# Redesigning a nanobody against an HPt domain-containing protein

The target was an HPt domain-containing protein from Bdellovibrionota.

Target sequence: MLILIFTRSTPISSLKNIPEELLPLIPGYLENRSKELLELRSLVSSNDLEGIKKIGHKLAGNAGSYGLPELGAIGAKLEESVIMDNINSLLNEYESLLKNYQEDISKL

Starting nanobody, numbered sequentially along the chain: QVQLVESGGGLVQPRGSLRLSCAASGFPIGDFDMSWYRQAPGKEREMVSTISDDGTTTNYSDSVKGRFTISRDNAKNTVYLHMNSLKPEDTAVYYCNAGGSGGLPWGQGTQVTVSS

The two are predicted to dock like this:
């Protein structure tokens, strides 16, 4: 029997690696990342690879400091990407990550 | 250690000017919207002004609009509040904090007193 039961509500808290003193900053940090996601989607629509690379570089450089390394990994991939379909897939991952972080914060 | 230190307050005559500074340490302000608040005696702390992380969008309460200017220098990790045309009702302790939904421990604030 292969059925593995993982409780959906058992939190794998994406926030548990955040240094305690930085935790109050995380909601504001995530709000600005949500604004940047909207900006990134606009840059895709205008085919602005340099703008996408610039935001990717910034994200790759700062997310780890807040204990959000998966977000930083998306930034690094955006920085390297030149194909818009690949970039759109990364933005969908970015959106999903932000939803999960924001959900975990709301449980605090 | 995350810390915010406000300075630049003082006693000033009506219609005078002051420049407040908020020096942040332990985090780079460039990743956050920043805000100024004030608290007059016996009153609740109220928002005065906000500035976006890249400095391109600012908002002001109606009571200070046209008289106060918020600015930031991310390289110095500092936010400023330039206050002009000061009135006795501007008398308060002024505080900065990171904007948005997150809050940091409040600093000591800086007292602004406008003589009447």

All structures and effects on binding described here were computed, not measured.

## Trial 1: Phe32Asn

Phe32Asn, in the binder's CDR1 loop, left predicted binding essentially unchanged. Neither the aromatic original nor the small polar replacement gave a reliable placement on the target, so there were no contacts to compare. The starting design remained the running best.

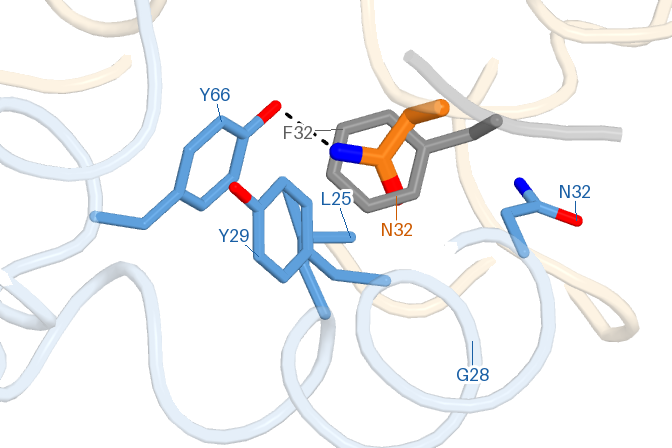
Phe32Asn near target Leu25, Tyr29 and Tyr66, with the old side chain gray, the new one orange and target residues blue. The close-ups each come from a single predicted structure, whose polar contacts are dashed; some don't hold up in repeat predictions, and the text doesn't count them.

## Trial 2: Gly30Lys/Gly102Phe

Gly30Lys/Gly102Phe was predicted to be tolerated, without a gain. The new CDR1 lysine found no consistent partner, while the CDR3 phenylalanine rested against target Pro27. Despite this nonpolar contact, the pair was not carried forward.

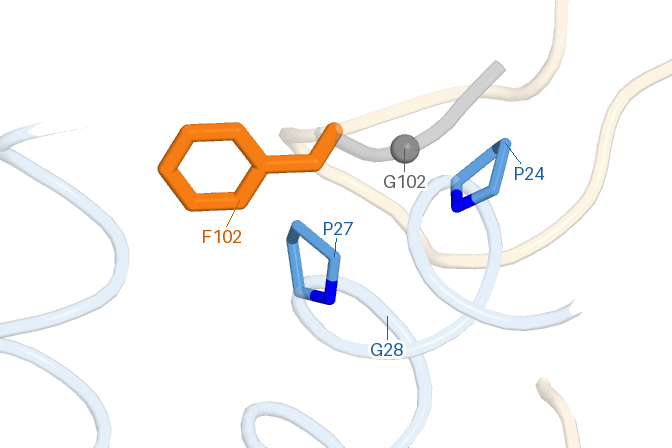
Gly102Phe with target Pro24, Pro27 and Gly28.

## Trial 3: Gly100Leu

Predicted affinity stayed about level with Gly100Leu. Adding a hydrophobic side chain here in CDR3 left the binding arrangement as uncertain as before, and glycine was retained.

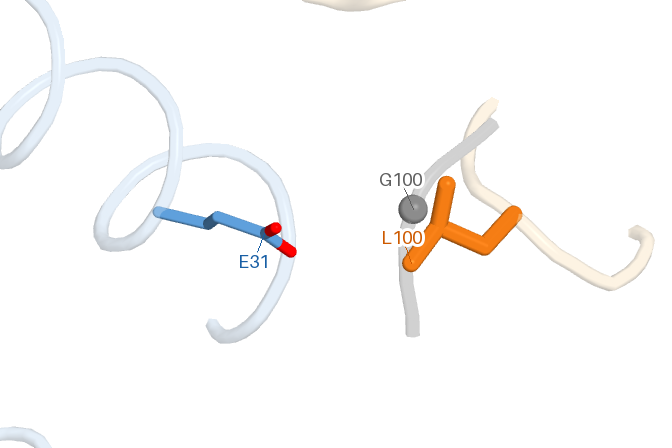
Gly100Leu beside target Glu31.

## Trial 4: Gly103Asn

Gly103Asn improved predicted binding and became the running best. The previously uncertain complex took on a defined arrangement, with binder Asn103 lying against target Pro27. Glycine permits an unusually wide range of backbone shapes, so replacing it may have steadied CDR3 as well as adding contact surface.

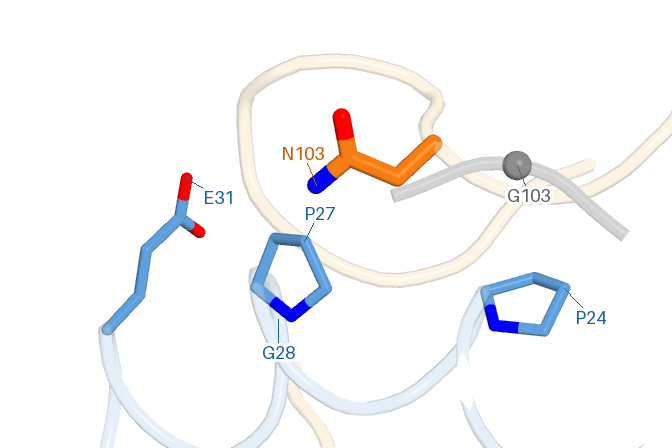
Gly103Asn with target Pro24, Pro27, Gly28 and Glu31.

## Trial 5: Leu104Ile

The modelled interaction got weaker with Leu104Ile, which was discarded. In the running best, this CDR3 leucine sat against target Pro24 and Leu25; with isoleucine, the binder could not be placed reliably. The two are similarly hydrophobic, but isoleucine branches closer to the backbone, a shape that may have suited the loop less well.

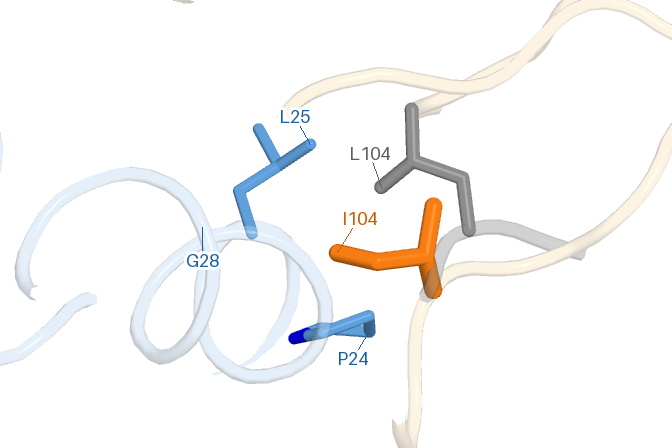
Leu104Ile near target Pro24, Leu25 and Gly28.

## Trial 6: Asp33Tyr

Asp33Tyr lowered predicted affinity and was not kept. Binder Asp33, in CDR1, had formed a hydrogen bond with target Asn32 and a salt bridge with target Lys35, whereas the variant had no dependable binding mode. A bulky, neutral ring cannot reproduce that charge pairing, which probably contributed to the loss.

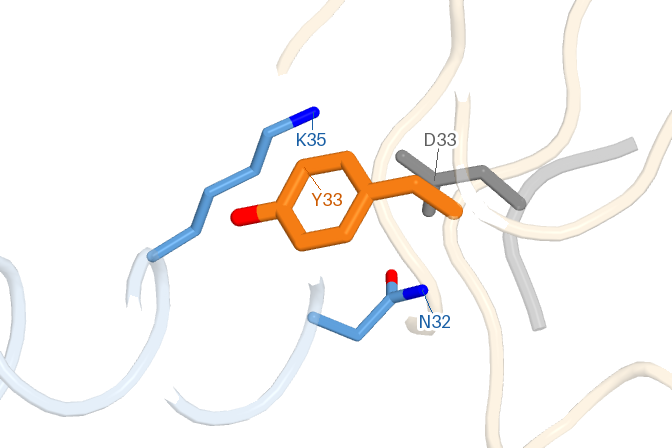
Asp33Tyr with target Asn32 and Lys35.

## Trial 7: Asp31Lys/Asp33Phe

Asp31Lys/Asp33Phe was predicted to be severely damaging and was rejected. Binder Asp31 had nestled against target Asn62 and Tyr66, hydrogen bonding to both, while binder Asp33 engaged target Asn32 and Lys35. Reversing one charge and removing the other left no well-defined complex. Both polar attachments were plausibly disrupted, although Asp31Lys was not examined separately.

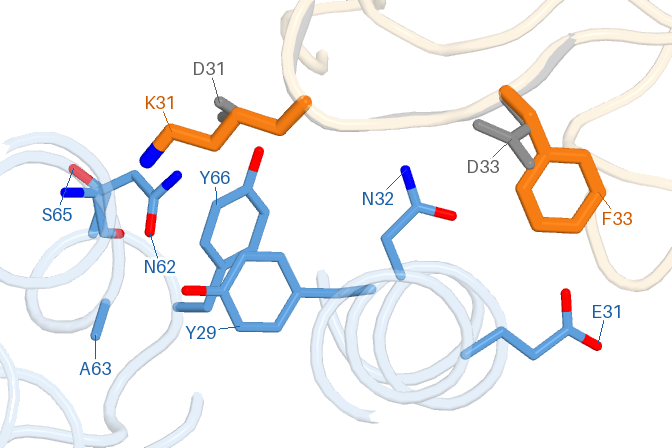
Asp31Lys/Asp33Phe laid onto the earlier design's pose, with target Asn32, Asn62 and Tyr66.

## Trial 8: Gly99Tyr

Gly99Tyr made little difference to predicted binding, so the running best stood. The CDR3 glycine had only grazed target Gly28 and Glu31, and the much larger tyrosine merely brushed target Gly28 and Asn32. Hydrogen bonds from binder Asp33 and Asp53 to target Asn32 disappeared, suggesting that they were dispensable or that their loss was offset.

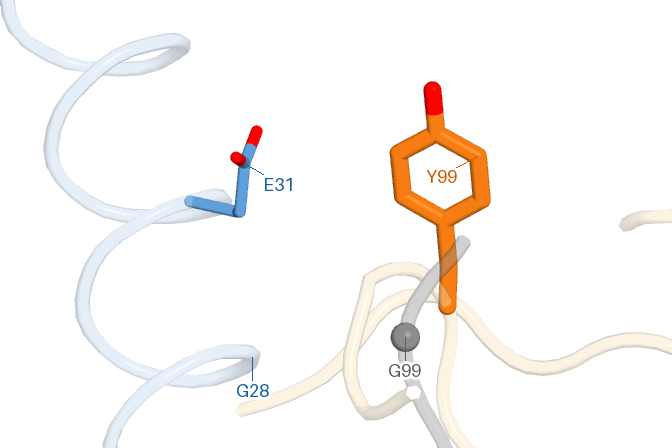
Gly99Tyr beside target Gly28 and Glu31.

## Trial 9: Phe32Tyr

With Phe32Tyr, the nanobody was expected to be a much weaker binder, and phenylalanine stayed. Its ring had fitted against target Leu25, Gly28, Tyr29 and Tyr66, but the variant found no convincing position. Tyrosine adds only a hydroxyl group, which may have lacked either room or a hydrogen-bond partner in this largely nonpolar patch.

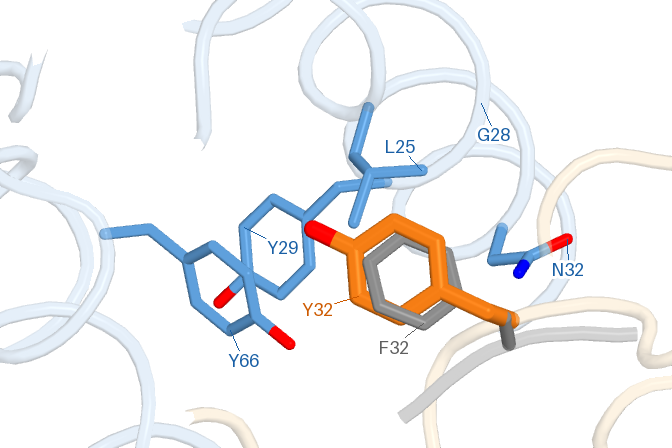
Phe32Tyr among target Leu25, Gly28, Tyr29 and Tyr66.

## Trial 10: Phe27Asp

Phe27Asp sharply reduced predicted binding and was dropped. The CDR1 phenylalanine had leaned on target Leu25, and with aspartate the binder's placement became uncertain. A short, charged side chain is costly to bury against leucine, so the result likely reflected lost hydrophobic contact, perhaps along with lost support for the loop.

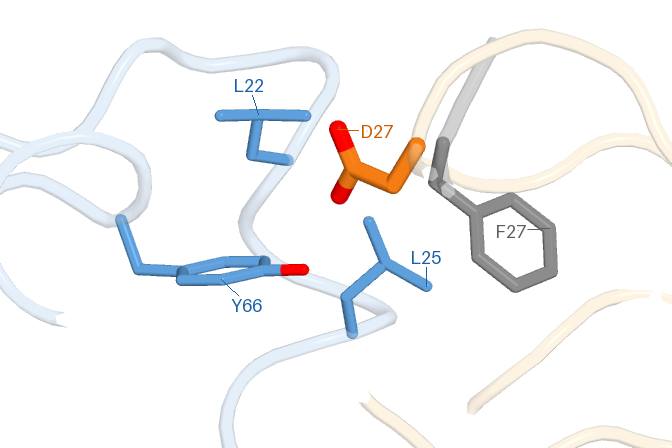
Phe27Asp superimposed on the earlier design's pose, with target Leu22, Leu25 and Tyr66.

## Trial 11: Asn103Pro

The modelled interaction was about as strong with Asn103Pro, and asparagine was retained. Contact at this position shifted from target Pro27 to target Pro24. Since two quite different residues served similarly, restraining the loop while touching this proline-bearing surface may have mattered more than having an amide side chain.

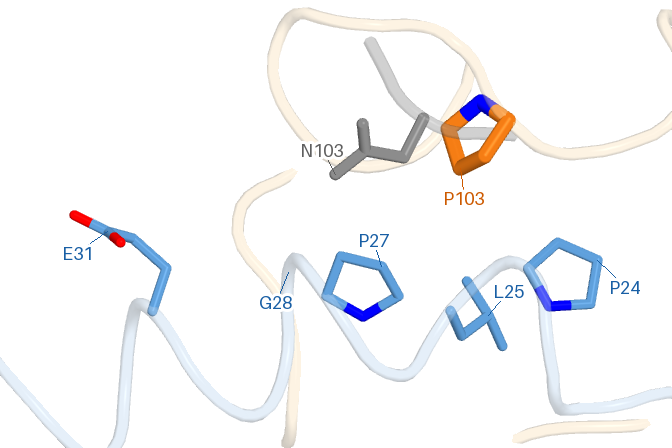
Asn103Pro near target Pro24, Pro27 and Glu31.

## Trial 12: Phe32Trp

Predicted affinity was lower with Phe32Trp, which was set aside. The phenylalanine's contacts with target Leu25, Gly28, Tyr29 and Tyr66 gave way to a poorly defined complex. Together with the tyrosine result, this suggested that aromatic character alone was insufficient and that the site favored the smaller, plain phenyl ring.

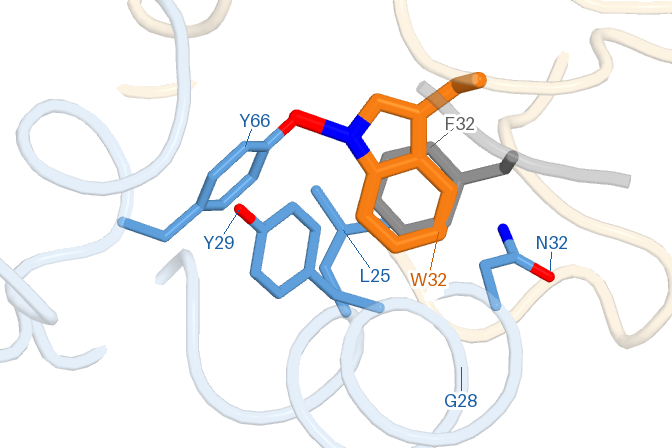
Phe32Trp among target Leu25, Gly28, Tyr29 and Tyr66.

## Trial 13: Gly102Pro

Gly102Pro greatly improved predicted binding and joined Gly103Asn in the running best. Neither glycine nor proline at this position made a lasting contact with the target. The gains appeared nearby: binder Gly100 formed a backbone-to-backbone hydrogen bond with target Gly28, and binder Ser101 settled against target Leu25. Proline's ring restricts the backbone, so it probably helped by holding its CDR3 neighbors in a useful shape.

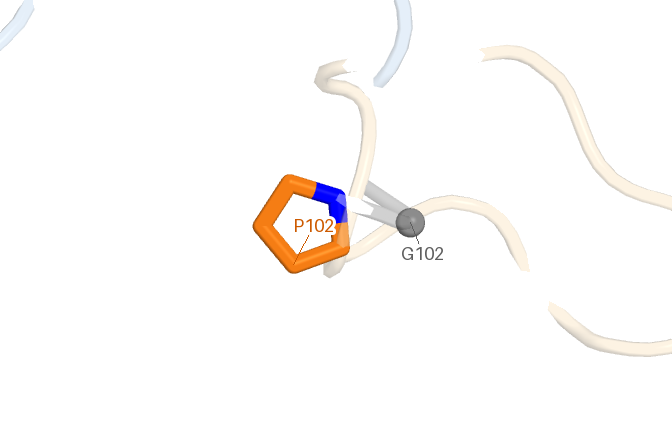
Gly102Pro, with no target residue near enough to be drawn.

## Trial 14: Gly100Tyr/Asn103Gly

Gly100Tyr/Asn103Gly made the modelled interaction far weaker and was not adopted. Binder position 100 traded its backbone hydrogen bond to target Gly28 for contact with target Gly28 and Glu31 and a hydrogen bond to target Asn32. Binder position 103 only skimmed target Pro24 before and after.

Elsewhere, binder Asp53 gained salt bridges with target Arg33 and Lys58, while binder Val2 and Ser101 lost contact with target Leu25. The new polar contacts may have been outweighed by poorer coverage of that leucine or by a looser CDR3, but neither replacement could be blamed individually.

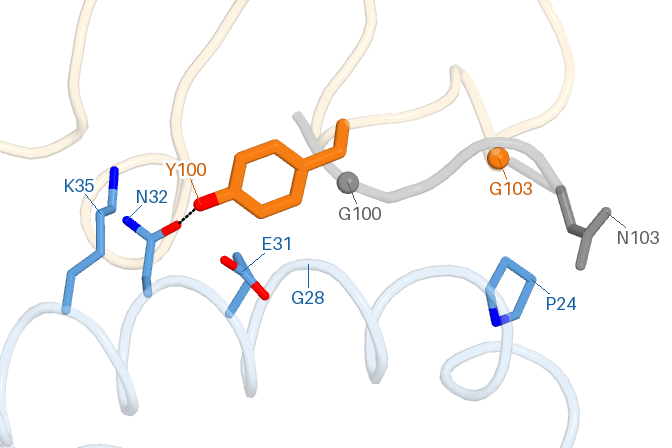
Gly100Tyr/Asn103Gly with target Pro24, Gly28, Glu31 and Asn32.

## Trial 15: Gly100Pro

Gly100Pro was predicted to be highly damaging, leaving the running best as it was. The glycine had hydrogen bonded to the backbone of target Gly28, and the proline variant could not be positioned with confidence. Proline lacks a backbone NH and allows few conformations, so it may have been incompatible with the loop as it then stood.

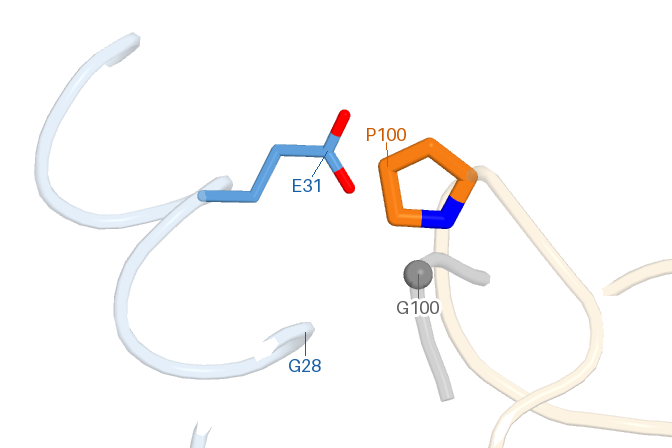
Gly100Pro laid onto the earlier design's pose, beside target Gly28 and Glu31.

## Trial 16: Phe27Met/Leu104Val

Predicted binding fell steeply with Phe27Met/Leu104Val, and neither replacement was kept. Binder Phe27 had touched target Leu25, and binder Leu104 had covered target Pro24 and Leu25. Although both new residues were hydrophobic, no reliable complex emerged. The missing ring could have been responsible, as could valine's isoleucine-like branching near the backbone.

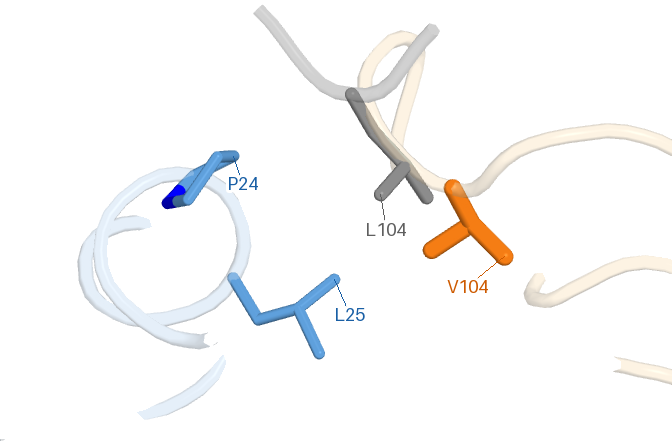
Leu104Val with target Pro24 and Leu25.

## Trial 17: Asp33Phe/Ser101Thr

The Asp33Phe/Ser101Thr variant was expected to be a far weaker binder and was discarded. Binder Asp33 had paired with target Lys35, and binder Ser101 had rested on target Leu25; afterwards, the binding mode was unresolved. Losing the salt bridge was a plausible cause, consistent with the earlier replacements of Asp33, though threonine's extra methyl group might also have contributed.

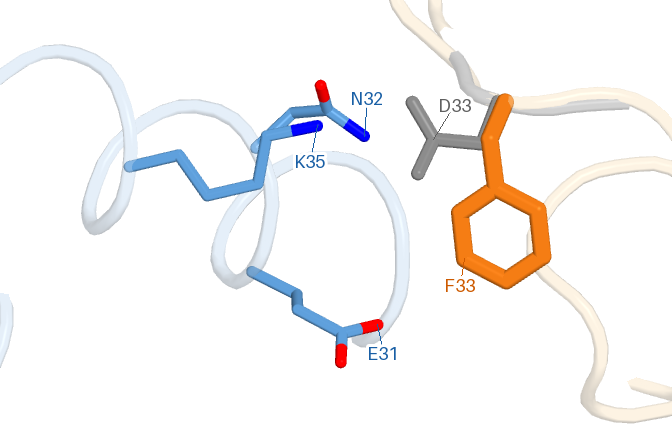
Asp33Phe superimposed on the earlier design's pose, with target Glu31, Asn32 and Lys35.

## Trial 18: Gly26Pro/Ser101Ala

Gly26Pro/Ser101Ala gave much lower predicted affinity and was rejected. In CDR1, position 26 exchanged a glancing contact with target Leu22 for one with target Glu21. Binder Ala101 still met target Leu25, as serine had, but the binder's framework residue Val2 no longer did. These modest contact changes did not readily explain so large a loss.

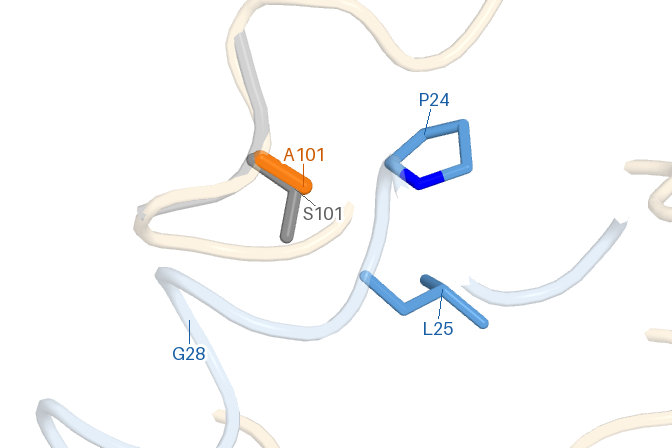
Ser101Ala near target Pro24, Leu25 and Gly28.

## Trial 19: Gly100Pro/Leu104Gly

Gly100Pro/Leu104Gly was predicted to be advantageous and became the running best. Binder Pro100 lay against target Glu31 and Asn32, replacing the glycine's hydrogen bond to target Gly28. Binder Gly104 gave up the leucine's hold on target Pro24 and Leu25, keeping only a light touch on the proline, and binder Ser101 also left that target leucine. In return, binder Asp31 and Asp33 gained backbone hydrogen bonds with target Arg33 and Asn32, respectively, and Asp53 in CDR2 formed a salt bridge with target Lys58.

Gly100Pro alone had greatly reduced predicted binding in the same design, so adding Leu104Gly reversed its effect. Glycine may have provided the room or flexibility needed to accommodate the proline. Leu104Gly was never tried by itself.

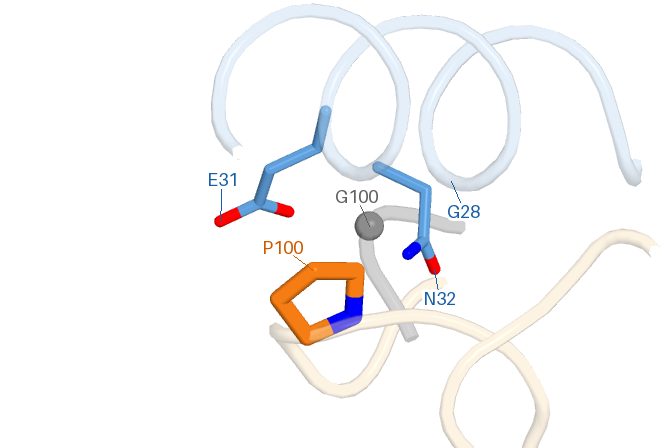
Gly100Pro with the old binder laid onto the new pose, beside target Gly28, Glu31 and Asn32.

## The best design and what the target favored

The best design carried Gly100Pro/Gly102Pro/Gly103Asn/Leu104Gly, all in CDR3. It had a confidently modelled interface and was expected to be a much stronger binder than the starting nanobody.

Final sequence: QVQLVESGGGLVQPRGSLRLSCAASGFPIGDFDMSWYRQAPGKEREMVSTISDDGTTTNYSDSVKGRFTISRDNAKNTVYLHMNSLKPEDTAVYYCNAGPSPNGPWGQGTQVTVSS

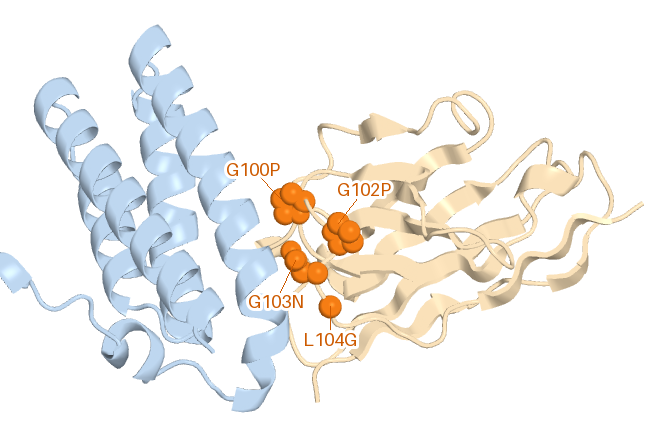
The whole final complex, with the target pale blue, the binder pale orange and side chains that differ from the start as orange spheres.

The predictions favored hydrophobic cover for target Leu25, supplied by binder Val2, Phe27 and Phe32, with Phe32 also meeting target Gly28, Tyr29 and Tyr66. Beside this patch, they favored short acidic side chains: binder Asp31 hydrogen bonded to target Asn62 and Tyr66, and binder Asp33 engaged target Asn32 and Lys35. Binder Asp53 paired with target Lys58, though it also sat near the like charge of target Glu36 and was never varied.

In CDR3, the predictions favored prolines at 100 and 102, the former only when accompanied by Gly104, and asparagine at 103, where proline had also been tolerated. In the final loop, binder Ser101 and Asn103 hydrogen bonded to target Glu31, while binder Asn103 and Pro105 rested on target Pro27 and Pro24, respectively.

The predictions argued against larger rings at binder position 32, aspartate at 27, aromatic residues at 33 and, more tentatively, lysine at 31 or branching near the backbone at 104. Overall, they favored preserving the chemistry of CDR1 and treating CDR3 as a unit whose replacements depended on one another.